Researcher: The target is 6-carboxy-5,6,7,8-tetrahydropterin synthase from the Terrabacteria group.

Target sequence: MYQVCVQAHFDAAHFIRNYKGKCSNLHGHRWNVVVCIEGKQLDNLGMLVDFSEVKQAIRKTLDLLDHSLLNDLPAFGPAGVNPTAELIAQFLFCEFKQNLVLGENRLVWVKVFEAPDAWAIYKED

Starting minibinder: SNEEKYAKAMRFVLEEFFPKMVKKYAKLGARSAKLIKEARELRKKLLDALDKGEINAKYWKIVGKYYDVFRRMVDLEHQ

The two are predicted to dock like this:
Amino acid sequence: MYQVCVQAHFDAAHFIRNYKGKCSNLHGHRWNVVVCIEGKQLDNLGMLVDFSEVKQAIRKTLDLLDHSLLNDLPAFGPAGVNPTAELIAQFLFCEFKQNLVLGENRLVWVKVFEAPDAWAIYKED
Amino acid sequence: SNEEKYAKAMRFVLEEFFPKMVKKYAKLGARSAKLIKEARELRKKLLDALDKGEINAKYWKIVGKYYDVFRRMVDLEHQ
Repeated sequence: MYQVCVQAHFDAAHFIRNYKGKCSNLHGHRWNVVVCIEGKQLDNLGMLVDFSEVKQAIRKTLDLLDHSLLNDLPAFGPAGVNPTAELIAQFLFCEFKQNLVLGENRLVWVKVFEAPDAWAIYKED
Repeated sequence: SNEEKYAKAMRFVLEEFFPKMVKKYAKLGARSAKLIKEARELRKKLLDALDKGEINAKYWKIVGKYYDVFRRMVDLEHQ
């Protein structure tokens, strides 16, 4: 088994609503994202994936979140879920699963950093 | 209040993130110029509404259009 990872980022503001509807203070920050792909078969050049194609597909998805207030986007608005690192990771996993061309490979997990020393991972079992 | 926190958040986006978005998509040259002009006009309307405390149904329609302009820029960049 081989695993290959790609890192990217986006900048966005968010706030969290508690169970009583009270919002946390606003803050904007850099969301670092790592995407892990797994597979057994390398191509004739010894590559599991084309990193350029993977980076481009990831960038397209992240650009939809970049420089926004996440709470105004449909996935994270009043009818959606709070934009926590966990739920952003789940959202991105679902988007990448639809948008990446993986062939026999699979998307293993998406990691989203709330801070340099704190992150959430979403994965399929 | 939740409305005050929201207004502060959205003002931050419109004042701090918007210039970064313009710089990012201006690299597409003439292809993005009309979209950037639309975004500037929508931003002005949103800031005016926030200054007046008018966060109502009309406001939310403008917010939708504002982000839709940037979704169209993303599509343009990644064609």

Modeller: Every structure and outcome here is predicted, and none is measured.

Researcher: The first substitution is p.Ala9Glu, in binder helix 1, where alanine rests against target Phe15 and Leu69. What happens?

Modeller: It ranks far worse, with no reliable pose. That hydrophobic patch probably cannot accommodate a larger, charged side chain.

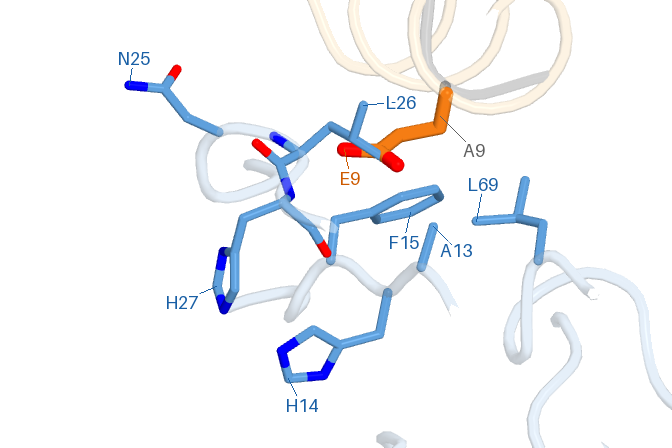
p.Ala9Glu overlaid on the earlier pose near target Phe15 and Leu69, with the old side chain gray, the new orange and target residues blue. Dashes in these pictures mark polar contacts in a single prediction; the text follows the consensus of the predictions, so the two can differ.

Researcher: And p.Lys20Phe? This helix 1 lysine touches target His67.

Modeller: Predicted binding is greatly reduced, and the binder's placement becomes uncertain. The old contact alone doesn't explain why.

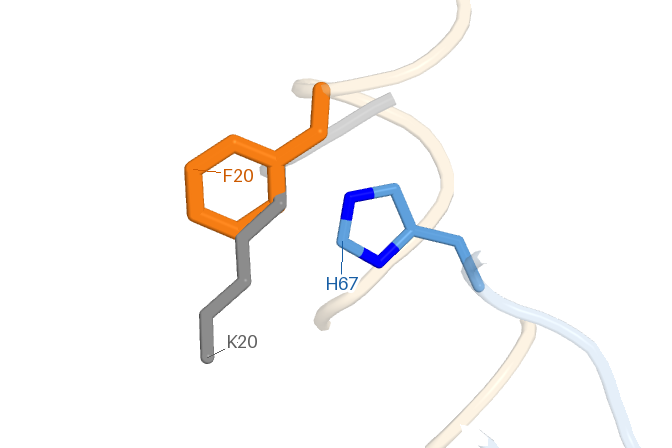
p.Lys20Phe beside target His67.

Researcher: Next come p.Glu15Gly, p.Phe17Asp and p.His78Asn. Binder Glu15 has no steady contact, Phe17 touches target Asp11, Ala12, Ala13 and His67, and binder His78 touches target Lys60 and hydrogen-bonds to Asp63.

Modeller: Together they come out far behind, without a dependable pose. The new aspartate may repel target Asp11, but this round isolates no substitution.

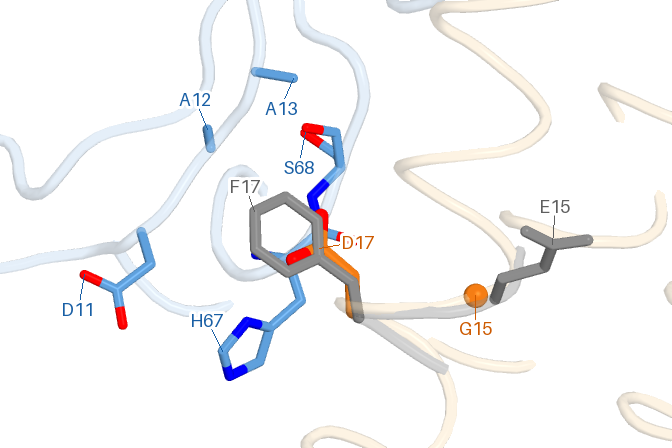
p.Phe17Asp and p.Glu15Gly overlaid on the earlier pose near target Asp11 and His67.

Researcher: What about p.His78Glu alone, in helix 3 beside target Lys60 and Asp63?

Modeller: It is predicted to destabilize the complex greatly. No clear pose emerges, plausibly because glutamate faces the like charge of target Asp63.

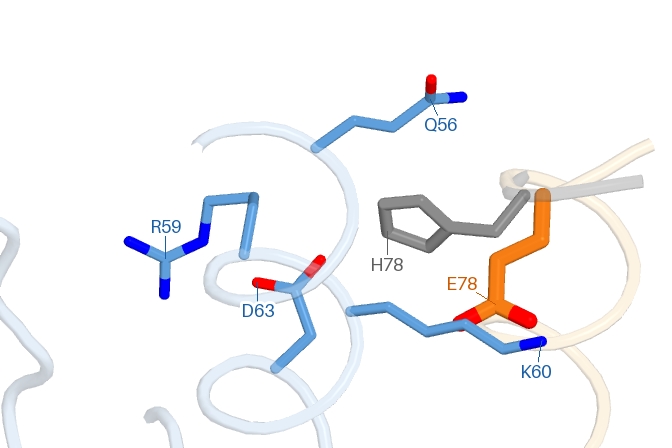
p.His78Glu overlaid on the earlier pose near target Lys60 and Asp63.

Researcher: And p.Phe17Gly, removing the ring that meets target Asp11 through Ala13 and His67?

Modeller: That ranks far better and becomes the working design. Glycine only grazes target His67. Binder Lys5 gains a hydrogen bond to the target's Ile16 backbone, while binder Tyr6 and Phe12 lose target Asp72 and Leu26, respectively. These contacts don't explain so large a gain.

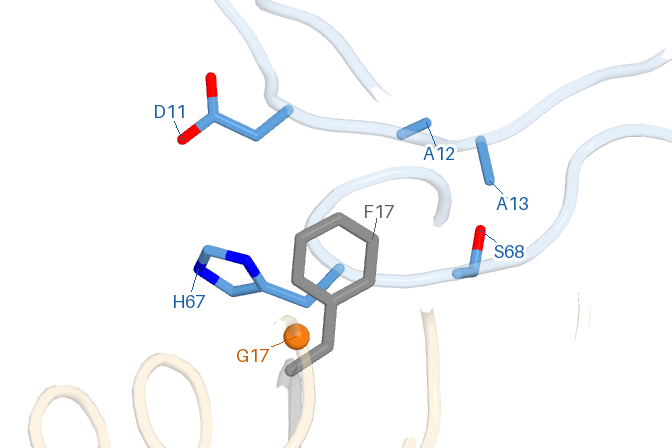
p.Phe17Gly near target Asp11, Ala12 and His67.

Researcher: Now p.Lys8Thr, p.Val74Phe and p.Glu77Arg. The lysine touches target His27, the valine meets target Asp63 and Leu64, and the glutamate lies near that same aspartate.

Modeller: The variant is predicted to bind much more weakly. Binder Arg77 forms a salt bridge with target Asp63 and binder Phe74 reaches target Lys60, but the threonine has no steady contact and the pose shifts. Crowding by the ring may contribute.

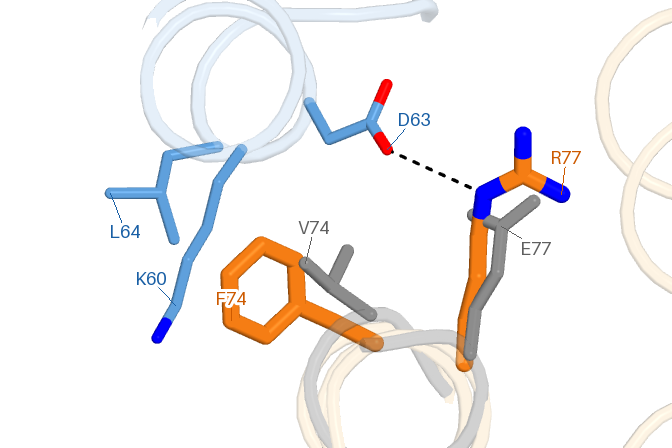
p.Val74Phe and p.Glu77Arg near target Lys60, Asp63 and Leu64.

Researcher: What of p.Met21Phe with p.His78Asn? The methionine touches target His67, and the histidine meets target Arg59, Lys60 and Asp63.

Modeller: The pair ranks far worse and cannot be placed confidently. This round cannot separate their effects.

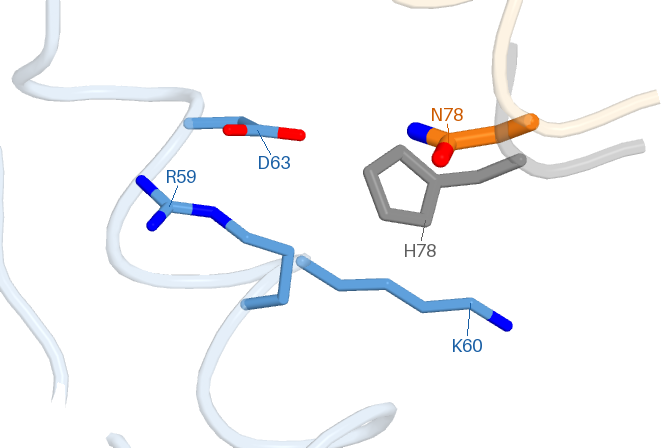
p.His78Asn near target Arg59, Lys60 and Asp63.

Researcher: Then p.Val63Asn and p.Phe70Tyr, in helix 3, where the old residues just brush target Asp72 and Asp66, respectively?

Modeller: Predicted binding is sharply reduced. The asparagine hydrogen-bonds to target Asp72, and the tyrosine to the target backbone at Asp63 and Asp66. However, binder Asn2 and Lys5 lose contacts with target Arg17 and Ile16, which may outweigh those new bonds.

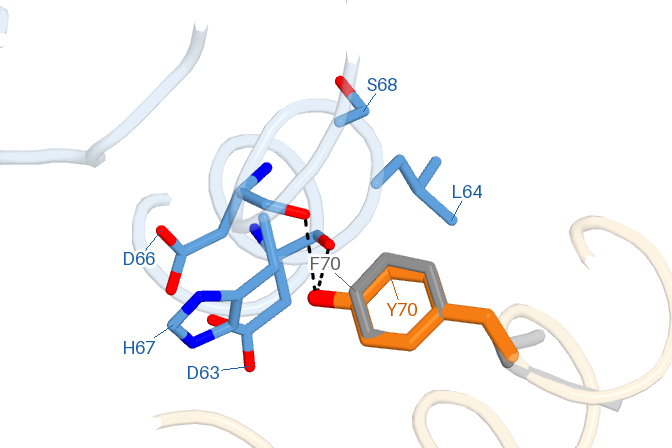
p.Phe70Tyr near target Asp63, Asp66 and His67.

Researcher: How about p.Gly17Leu with p.Glu77Ala? The glycine grazes target His67, and the glutamate sits near target Asp63.

Modeller: They come out ahead in the prediction, and both enter the working design. Leucine contacts target Asp11, Ala12 and His67, while alanine has no steady partner. Added packing, relief of charge repulsion, or both could account for it.

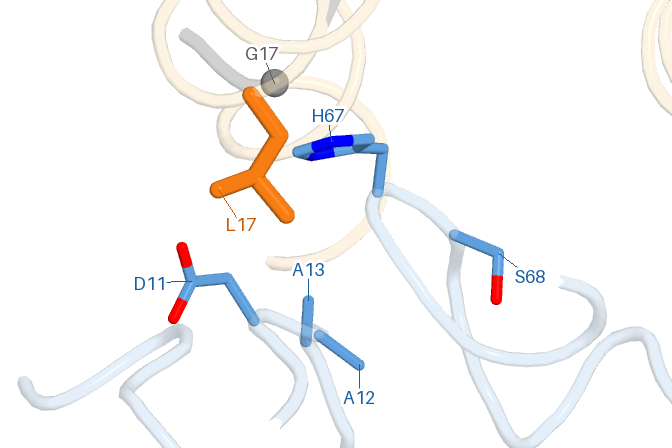
p.Gly17Leu near target Asp11, Ala12 and His67.

Researcher: Next is p.Lys24His. This helix 1 lysine forms salt bridges with target Asp63 and Asp66, close to Arg59.

Modeller: It ranks far worse, leaving no trustworthy pose. The contacts cannot say whether losing lysine or introducing histidine is responsible.

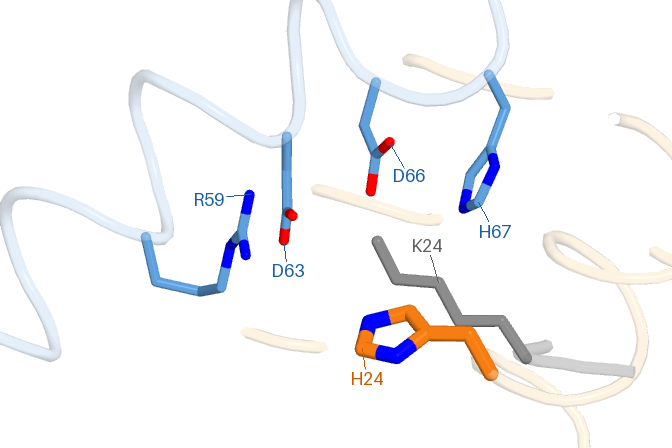
p.Lys24His near target Arg59, Asp63 and Asp66.

Researcher: And p.His78Asp, replacing the ring that lies against target Arg59 and Lys60 and hydrogen-bonds to Asp63?

Modeller: It falls far behind in the prediction. Aspartate forms a salt bridge with target Lys60 but loses the bond to Asp63. As with glutamate, putting one acid beside another probably costs too much.

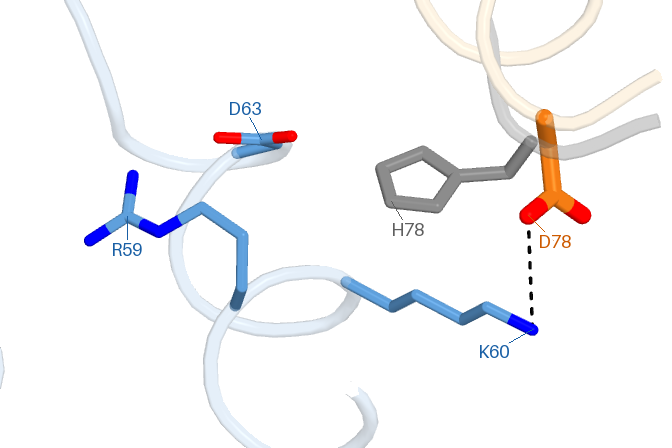
p.His78Asp near target Arg59, Lys60 and Asp63.

Researcher: What does p.Val74Trp do, where valine nestles against target Asp63 and Leu64?

Modeller: It is predicted to destabilize the complex severely, and no reliable pose remains. Tryptophan is probably too bulky so close to the target helix.

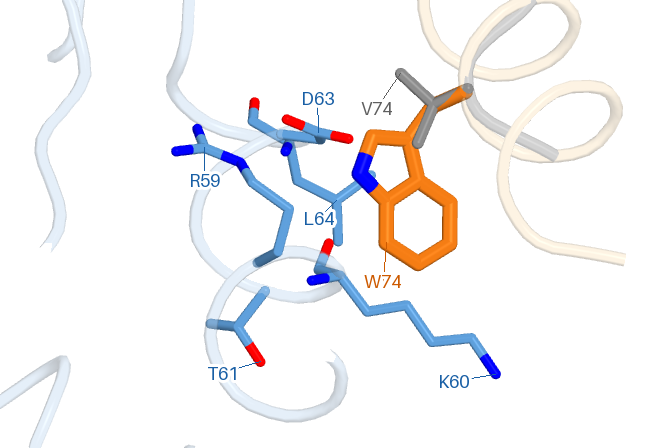
p.Val74Trp overlaid on the earlier pose near target Asp63 and Leu64.

Researcher: Consider p.Leu17Ile, p.Tyr67Trp and p.Phe70Tyr. The leucine touches target Asp11, Ala12 and His67; the tyrosine touches target Ser68 and hydrogen-bonds to Asp72 and the Leu69 backbone; the phenylalanine now meets target Leu64.

Modeller: That ranks worse. Binder Ile17 loses target Asp11, and binder Trp67 loses the backbone bond, although the new tyrosine adds hydrogen bonds. Either loss might matter, but neither is isolated.

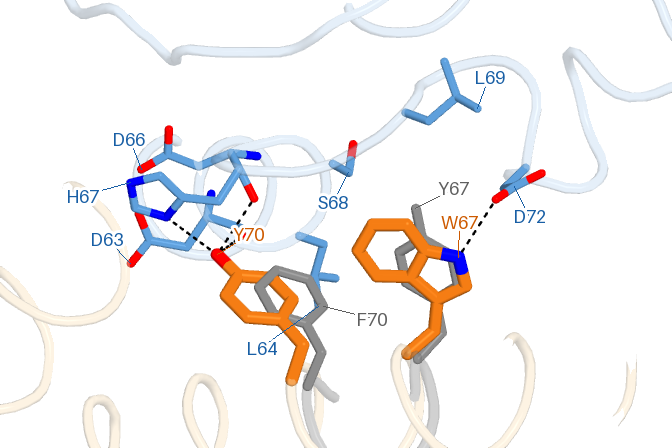
p.Tyr67Trp and p.Phe70Tyr near target Asp66, His67, Leu69 and Asp72.

Researcher: Now p.Asn2Asp, p.Tyr59Phe and p.Phe70Lys. The asparagine contacts target Arg17 and Asn18, the tyrosine has no steady partner, and the phenylalanine touches target Leu64.

Modeller: Predicted binding is improved, and all three join the working design. Binder Lys70 hydrogen-bonds to the target backbone at Asp63, Leu64 and Asp66. Binder Asp2 adds contact with target Phe15, and binder Tyr6 regains target Asp72. Lysine's positive tip may suit the carbonyls where the target helix ends, though it cannot take sole credit.

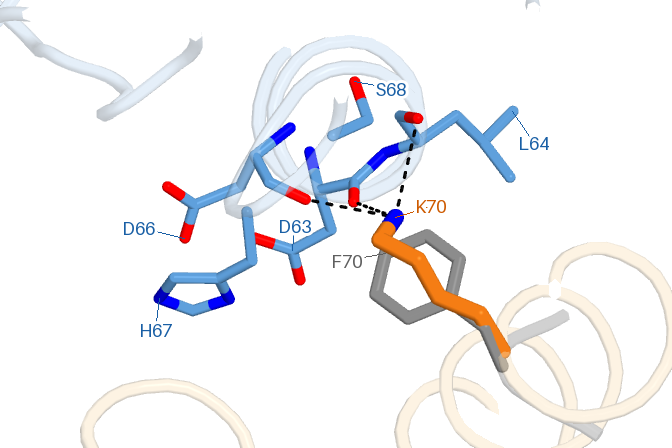
p.Phe70Lys near target Asp63, Leu64 and Asp66.

Researcher: What about p.Leu17Phe with p.Lys24Leu? The leucine meets target Asp11, Ala12 and His67, and the lysine pairs with target Asp63 and Asp66.

Modeller: They rank about level with the working design and aren't kept. Phenylalanine adds target Gly28, while both salt bridges vanish, suggesting those bridges are dispensable here.

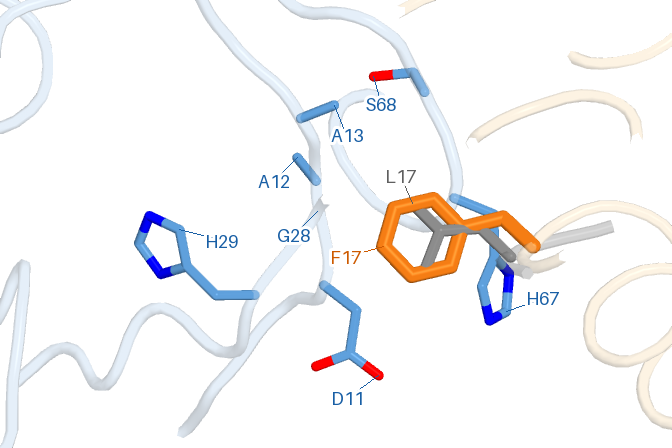
p.Leu17Phe near target Asp11, Gly28 and His67.

Researcher: And p.Lys8Leu, where lysine leans on target His27?

Modeller: Predicted binding is essentially unchanged, so lysine stays. Leucine keeps the contact, which apparently needs no charge.

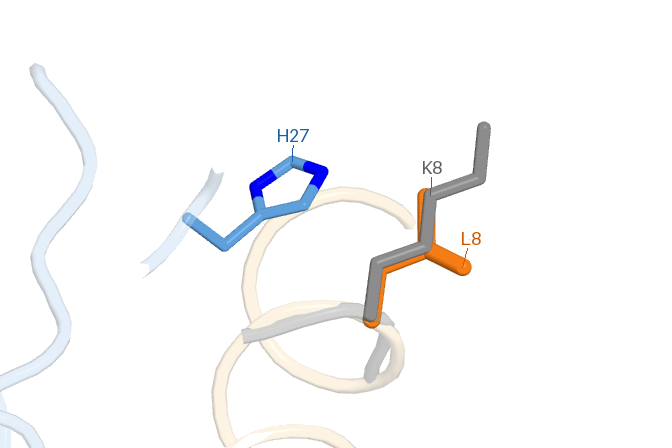
p.Lys8Leu beside target His27.

Researcher: Next, p.Tyr6Gln and p.Phe12Lys. The tyrosine contacts target Phe15, Leu69 and Asp72, and the phenylalanine touches target Gly28.

Modeller: The pair is predicted to bind far more weakly. Glutamine still hydrogen-bonds to target Asp72, but both it and binder Met10 lose target Leu69. The lysine meets target Leu26 instead of Gly28, and binder Asp2 and Lys5 lose bonds to the target backbone. Poorer hydrophobic coverage may contribute.

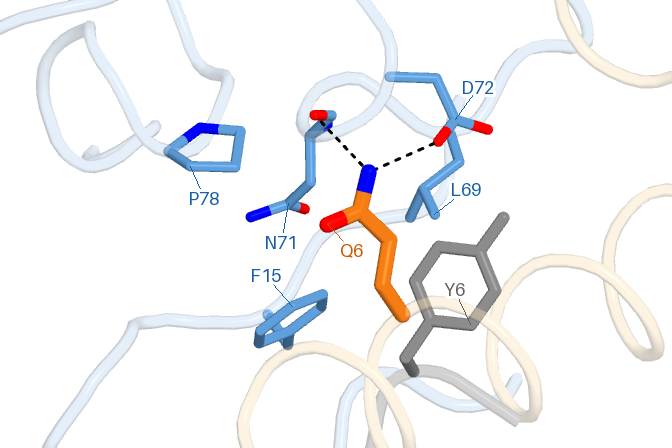
p.Tyr6Gln near target Phe15, Leu69 and Asp72.

Researcher: How does p.Leu17Phe fare with p.Val63Ile? The leucine still meets target Asp11, Ala12 and His67, and the valine skims target Asp72.

Modeller: The ranking hardly moves, and neither is adopted. The ring again reaches target Gly28, while isoleucine only skims Asp72. Phenylalanine seems tolerated here, so the earlier benefit of removing it may depend on the surrounding sequence.

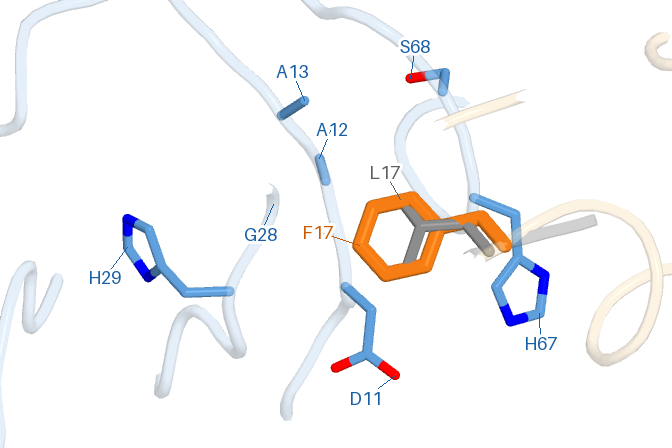
p.Leu17Phe near target Ala12, Gly28 and His67.

Researcher: And p.His78Asn alone, at the contact with target Arg59, Lys60 and Asp63?

Modeller: Predicted binding is about the same, so histidine stays. Asparagine hydrogen-bonds to target Arg59 and Asp63, suggesting a neutral polar group suffices. The accompanying substitutions therefore probably caused the earlier losses, although the background differed.

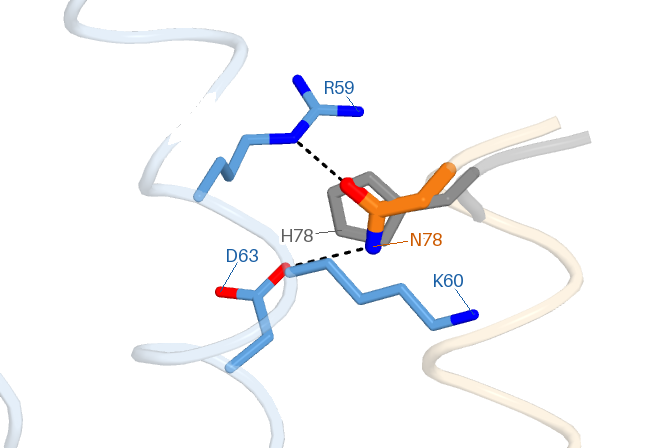
p.His78Asn beside target Arg59, Lys60 and Asp63.

Researcher: Which design ranks best overall?

Modeller: The one carrying p.Asn2Asp, p.Phe17Leu, p.Tyr59Phe, p.Phe70Lys and p.Glu77Ala. It ranks far better than the start, with a confidently predicted interface.

Final sequence: SDEEKYAKAMRFVLEELFPKMVKKYAKLGARSAKLIKEARELRKKLLDALDKGEINAKFWKIVGKYYDVKRRMVDLAHQ

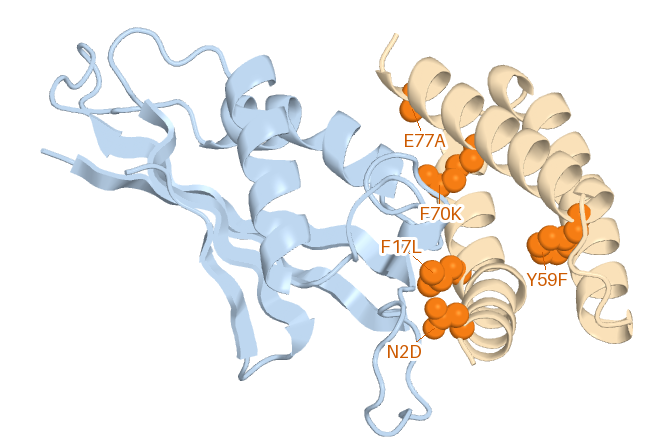
The final complex, with the target pale blue, the binder pale orange and changed side chains as orange spheres.

Researcher: What does this target want from a binder?

Modeller: On binder helix 1, the predictions favor aromatic Tyr6, small Ala9 and nonpolar Met10 and Val13 around the target's Phe15 and Leu69 patch. Binder position 17 accepts leucine or phenylalanine in the final background, while Met21 is probably best kept beside target His67.

On binder helix 3, they favor Tyr67 and Lys70 for hydrogen bonds to the target backbone, compact Val74, and histidine or asparagine at 78, though support for Tyr67 and Lys70 comes from combined substitutions.

They disfavor glutamate at binder position 9, phenylalanine at 20, histidine at 24, bulky rings at 74, and acids facing target Asp63 from binder position 78 and possibly 77.